# Replacements in a minibinder against a DUF2170 family protein

The target was a DUF2170 family protein.

Target sequence: MPSPNWTPSTLYDALASGVSVSSFAFDVTLLDQQDAIRVVLPAMGDLKIYIAVVNDVVVVDSALVPAEAVSDAQAFNAAVLSSRSLFPLSAIGLETDADGTGHYVMYGSLHAGSDLATVLTEIFTLATNVQTAAATFQSFFKQQDSL

Starting binder sequence: RRRVISVSELVRIIVQASGGDARDTFVLALALVIFTREMDRVDESAGELSSEARERLKRAIREFFYRAIRRVLDSMDGDTDDLRELAREALRLD

All structures were predicted, and each outcome came from comparing computed interface scores rather than from measurement.

## 1. R12N, T36A, E38Q

Binder T36, on helix 2, rested against target A36, while R12 on helix 1 and E38 on helix 2 had no lasting target contacts. Together, the replacements were predicted to destabilize the complex severely. The variant could not be placed reliably, so no contacts were available to explain the loss.

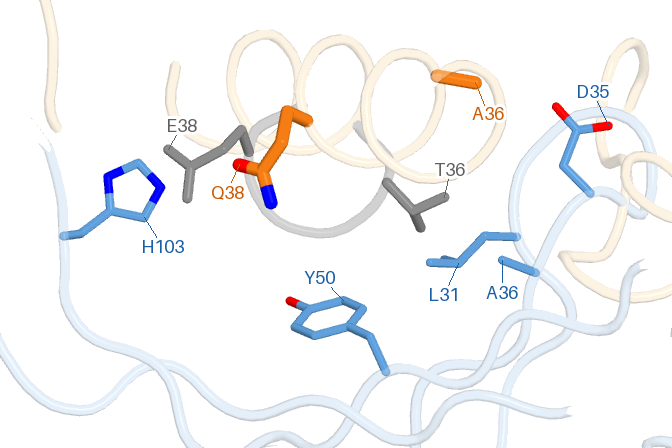
E38Q and T36A overlaid on the parent pose near target D35, A36 and Y50, with old side chains gray, new ones orange and target residues blue. Here and below, any dashes link polar atoms that lie close in one sampled model; the text goes by what most predictions agree on, which may be fewer bonds.

## 2. V11L, R37F, R41F

Binder V11, on helix 1, touched target V54. On helix 2, R37 lay against target Y50 and formed a salt bridge with D61, while binder R41 had no steady partner. This variant was far inferior by the score. Its pose was uncertain, but phenylalanine cannot reproduce the salt bridge, which may have contributed.

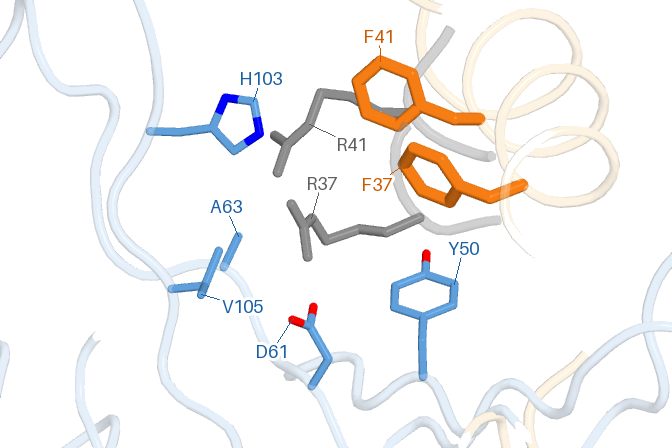
R37F and R41F overlaid on the parent pose near target Y50, D61 and V105.

## 3. S8A, T25Y, R41Q

Binder S8, on helix 1, contacted target D35, and T25, on helix 2, sat against target V54 and V57. Binder R41 made no regular contact. The combination was computed to be highly unfavorable, and no dependable pose emerged. Tyrosine may have been too bulky beside the two valines, although its effect was not isolated.

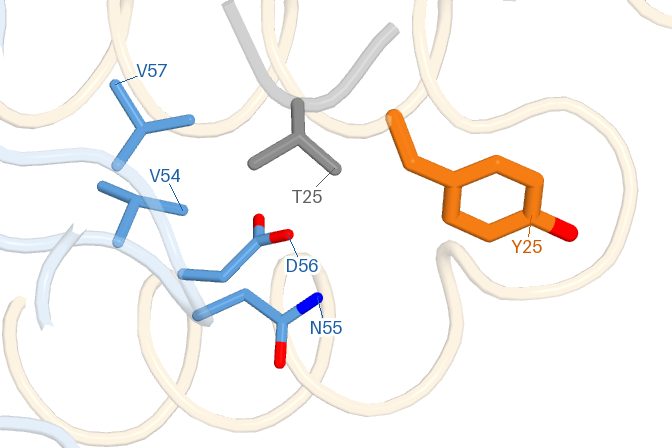
T25Y overlaid on the parent pose near target V54, N55, D56 and V57.

## 4. S8T, D21N

Binder S8 touched target D35, whereas the binder's loop residue D21 had no stable partner. The modelled interface deteriorated. T8 kept the contact and added a hydrogen bond to the backbone of target Q34, binder R37 gained a salt bridge with target E95, and N21 remained unengaged. These gains did not explain the decline.

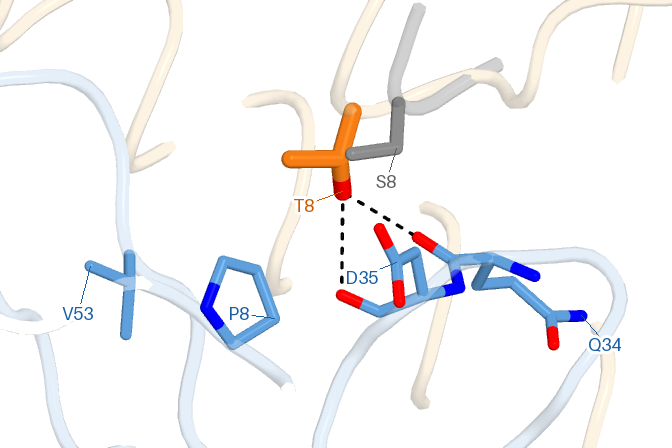
S8T beside target P8, Q34 and D35.

## 5. R37I, E38S, R67D

Binder R37 engaged target Y50 and D61, E38 had no steady contact, and R67 on helix 3 grazed target D97 and A98. The replacements were predicted to impair binding greatly. I37 still touched both partners but could not form a salt bridge. Binder S38 and D67 were unengaged, and S6 gained a hydrogen bond to target D35. Losing positive charge beside an acidic surface was a likely cause.

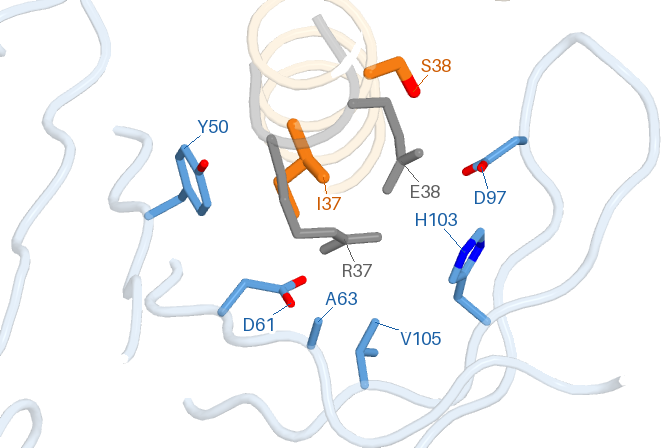
R37I and E38S near target Y50, D61 and D97.

## 6. V33L, E44Q

On binder helix 2, V33 sat among target strand residues Y50, I51, A52, V59 and D61, and E44 formed a salt bridge with target K48. The variant was inferior by the score. L33 kept the same neighbours, but Q44 only brushed the lysine. Either crowding by the larger leucine or loss of the charge pair could have been responsible.

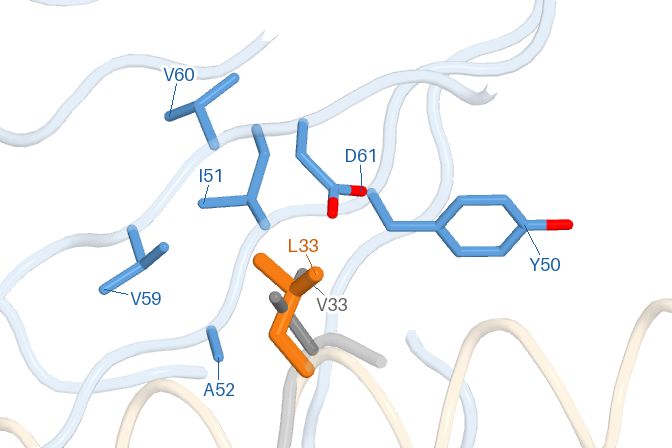
V33L among target Y50, I51, A52, V59 and D61.

## 7. S6H, A29F

Binder S6, in a loop, lightly touched target Q33 and D35, while A29 on helix 2 fitted against target V54 and V57. A large destabilization of the complex was predicted. No reliable pose remained, plausibly because a phenyl ring could not fit where alanine let the helix approach the strands closely.

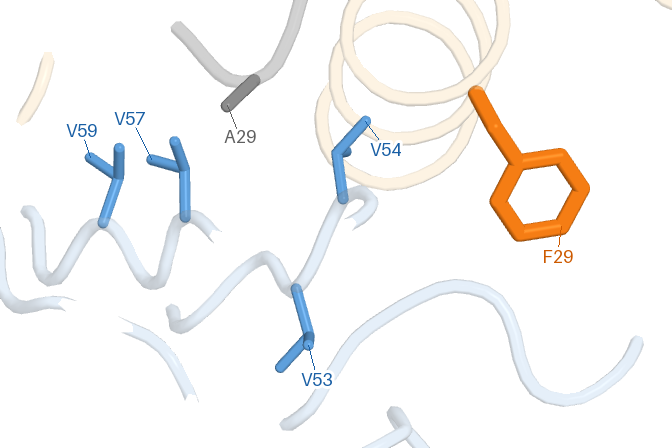
A29F overlaid on the parent pose near target V54, V57 and V59.

## 8. F26E, T36A

On binder helix 2, F26 contacted target V59 and T36 contacted target A36. The pair was computed to be roughly neutral and was not retained. E26 hydrogen-bonded to target S109, the new alanine touched target Q34, and binder L30 reached target Y107. These contacts may have offset the lost aromatic packing.

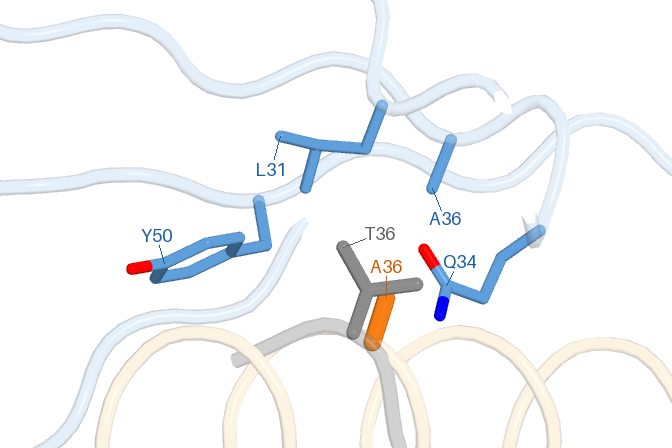
T36A near target L31, Q34, A36 and Y50.

## 9. R37Q, R41K, R67Y

Binder R37 lay on target Y50 and paired with D61, R41 lacked a steady contact, and R67 skimmed target D97 and A98. The modelled interface deteriorated sharply, leaving the binder's placement uncertain. Glutamine is polar but uncharged, so the result was consistent with a need for positive charge at position 37.

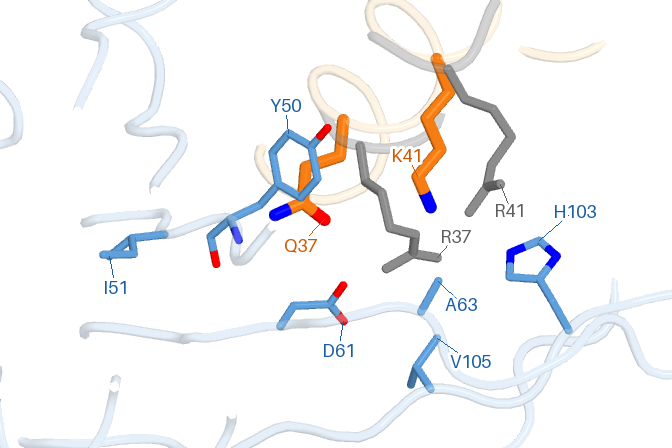
R37Q and R41K overlaid on the parent pose near target Y50, D61 and V105.

## 10. R12N, E44Q, A60R

Binder E44 paired with target K48, while neither R12 nor A60, on helix 3, had a lasting contact. These replacements were predicted to stabilize the complex, and the variant became the parent sequence.

N12 hydrogen-bonded to the backbone of target N55, R60 formed a salt bridge with target D99, and Q44 only grazed target R38 and K48. Binder S6 also gained a hydrogen bond to target D35, and S8 a backbone hydrogen bond with target Q34. The new polar links to target loops probably outweighed the lost salt bridge, though no single replacement could be credited.

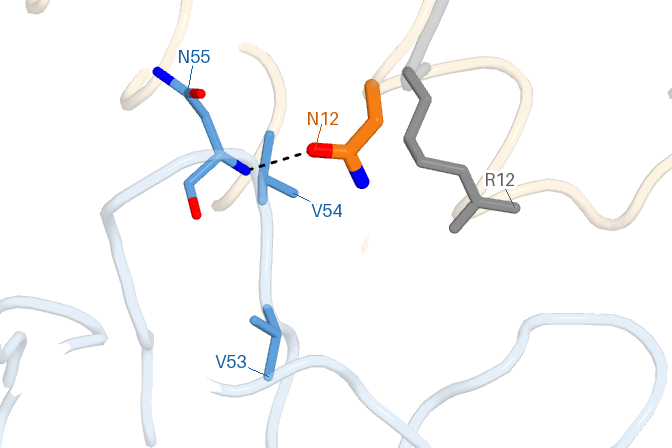
R12N beside target V53, V54 and N55.

## 11. V11L, T36A

In the new parent sequence, V11 touched target V54, and T36 touched target Q34, A36 and Y50. The variant was superior by the score and became the parent sequence in turn.

L11 stayed against target V54, while the alanine kept only Q34. Nearby contacts shifted: binder V7 met target Q34 and lost a backbone bond to Q33, S8 moved its backbone hydrogen bond to target D35, and A29 reached target V59. The links made by binder N12 and R60 were no longer steady. Leucine may have filled the space beside the valine better, or alanine may have let the helix settle.

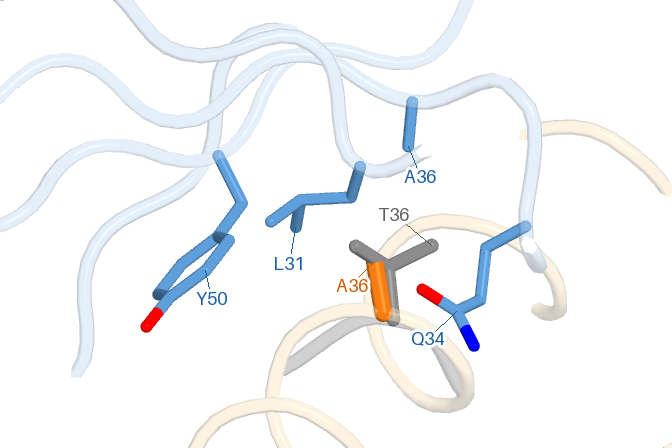
T36A beside target L31, Q34, A36 and Y50.

## 12. Q44M, R92V

Binder Q44 now hydrogen-bonded to target K48, and loop residue R92 brushed target Q33. The score was essentially unchanged, so the parent sequence stayed. M44 lay against the lysine, and V92 had no steady contact. Nonpolar packing along the lysine side chain may have substituted for the hydrogen bond.

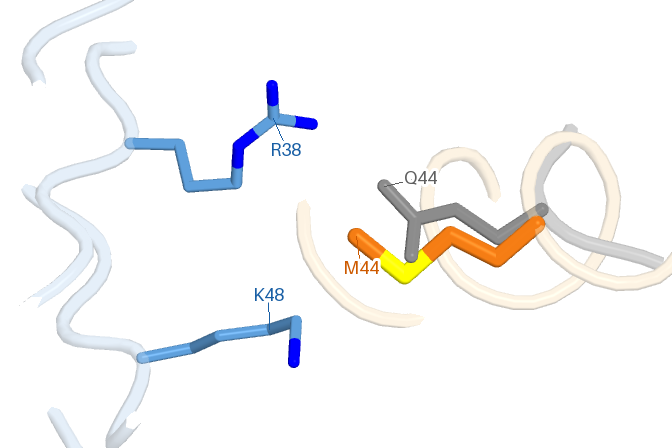
Q44M near target R38 and K48.

## 13. F26E, I34S, E38Q

On binder helix 2, F26 touched target V59, I34 touched target E95, and E38 sat against the like-charged target D97. Predicted binding hardly changed, and the replacements were not kept. E26 hydrogen-bonded to target S109, S34 to target E95, and Q38 to the backbone of target A98, while L30 again reached target Y107. New hydrogen bonds and reduced repulsion may have balanced the loss of hydrophobic surface.

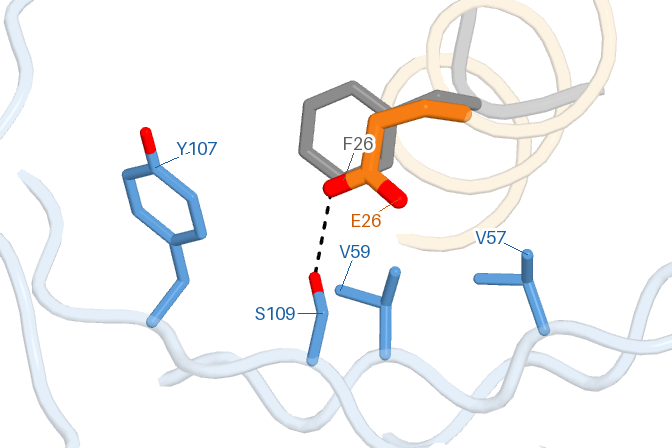
F26E near target V59, Y107 and S109.

## 14. L32H, I34S

Binder L32, on helix 2, contacted target Q34 and A52, and I34 contacted target E95. The modelled interface was about as good as before, and the parent sequence was retained. H32 hydrogen-bonded to the backbone of target Q34 and touched D35, A52 and V54, while S34 bonded to target E95. Other contacts were both gained and lost. Both positions appeared to tolerate polar side chains that found a partner.

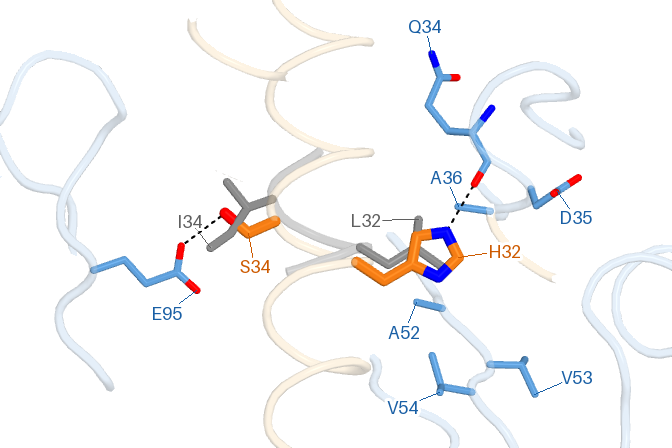
L32H and I34S near target Q34, D35, A52, V54 and E95.

## 15. V15D, I34V, Q44M

Binder V15, on helix 1, rested on target N55, I34 touched target E95, and Q44 bonded to target K48. The set was computed to be strongly unfavorable and gave no trustworthy pose. Since Q44M and a smaller residue at position 34 had been tolerated, suspicion fell on V15D, which may have partly buried a charge.

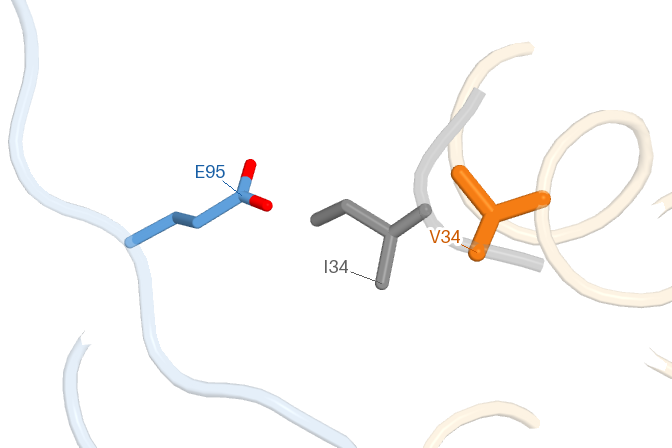
I34V overlaid on the parent pose beside target E95.

## 16. A29M, R37T

Binder A29 sat against target V54 and V59, while R37 lay on target Y50 and now formed salt bridges with D61, E95 and D97. Binding was predicted to be greatly impaired. M29 additionally reached target V57 and V58, but T37 kept only Y50. Binder F26 and L30 lost target V59, and V33 lost target I51. The missing salt bridges probably mattered, and methionine may also have wedged the helix away from the strands.

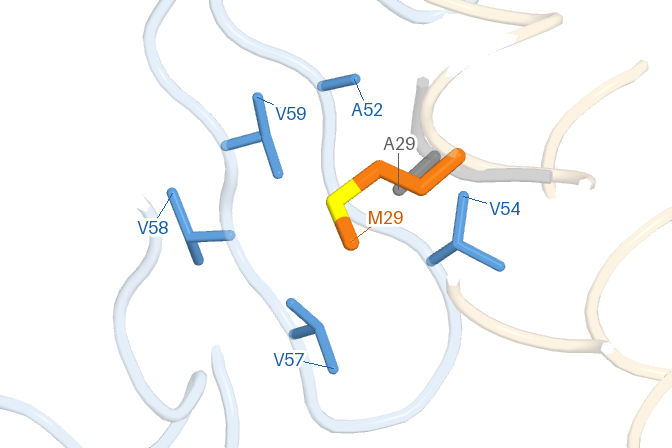
A29M among target V54, V57, V58 and V59.

## 17. S8D, A29I, R60M

Binder S8 made a backbone hydrogen bond to target D35, A29 touched target V54 and V59, and R60 grazed target A98 and D99. By the score, the variant was far inferior. Its placement was unresolved, but repulsion between the new aspartate and target D35, or crowding by the branched isoleucine, offered plausible explanations.

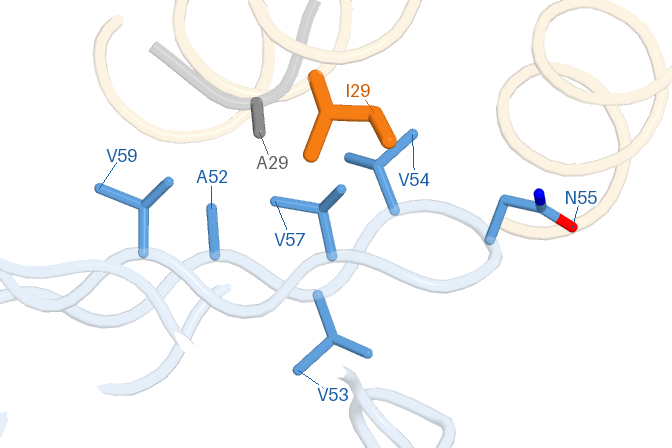
A29I overlaid on the parent pose near target V54, V57 and V59.

## Final design and predicted preferences

The best design overall was variant 11, carrying V11L, R12N, T36A, E44Q and A60R. It was superior to the starting binder by the score, and its interface was predicted with confidence.

Final binder sequence: RRRVISVSELLNIIVQASGGDARDTFVLALALVIFAREMDRVDQSAGELSSEARERLKRRIREFFYRAIRRVLDSMDGDTDDLRELAREALRLD

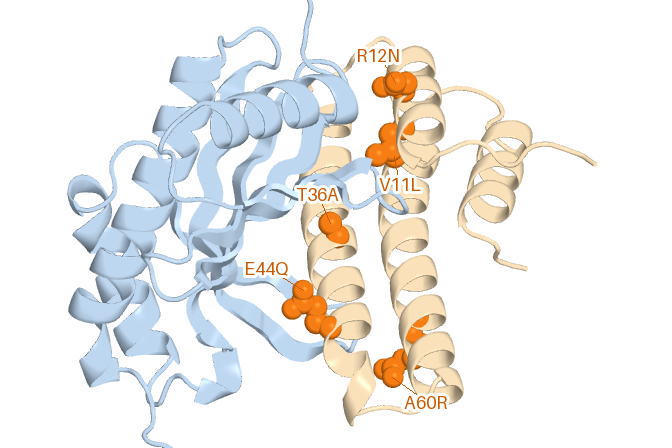
The final complex, with the target pale blue, the binder pale orange and side chains that differ from the start as orange spheres.

The predictions favored a helix lying close against the target's hydrophobic strands, flanked by polar contacts. Because every variant combined replacements, the preferences at individual positions remained inferences.

Compact binder residues T25, A29 and V33 suited the patch around target A52, V54, V57 and V59, supported by nonpolar L11 and V15 from helix 1. Arginine at binder position 37 matched the acidic cluster of target D61, E95 and D97. Binder D40, never varied, paired with target R38 and Y50, and a small serine at position 8 suited target D35. Binder positions 26, 32 and 34 accepted hydrogen-bonding side chains, position 36 accepted alanine, and position 44 did not require a charge.

The changes to avoid, according to the predictions, were added bulk at binder positions 25, 29 and possibly 33, loss of the arginine at 37, replacement of the serine at 8, and an acidic side chain at 15.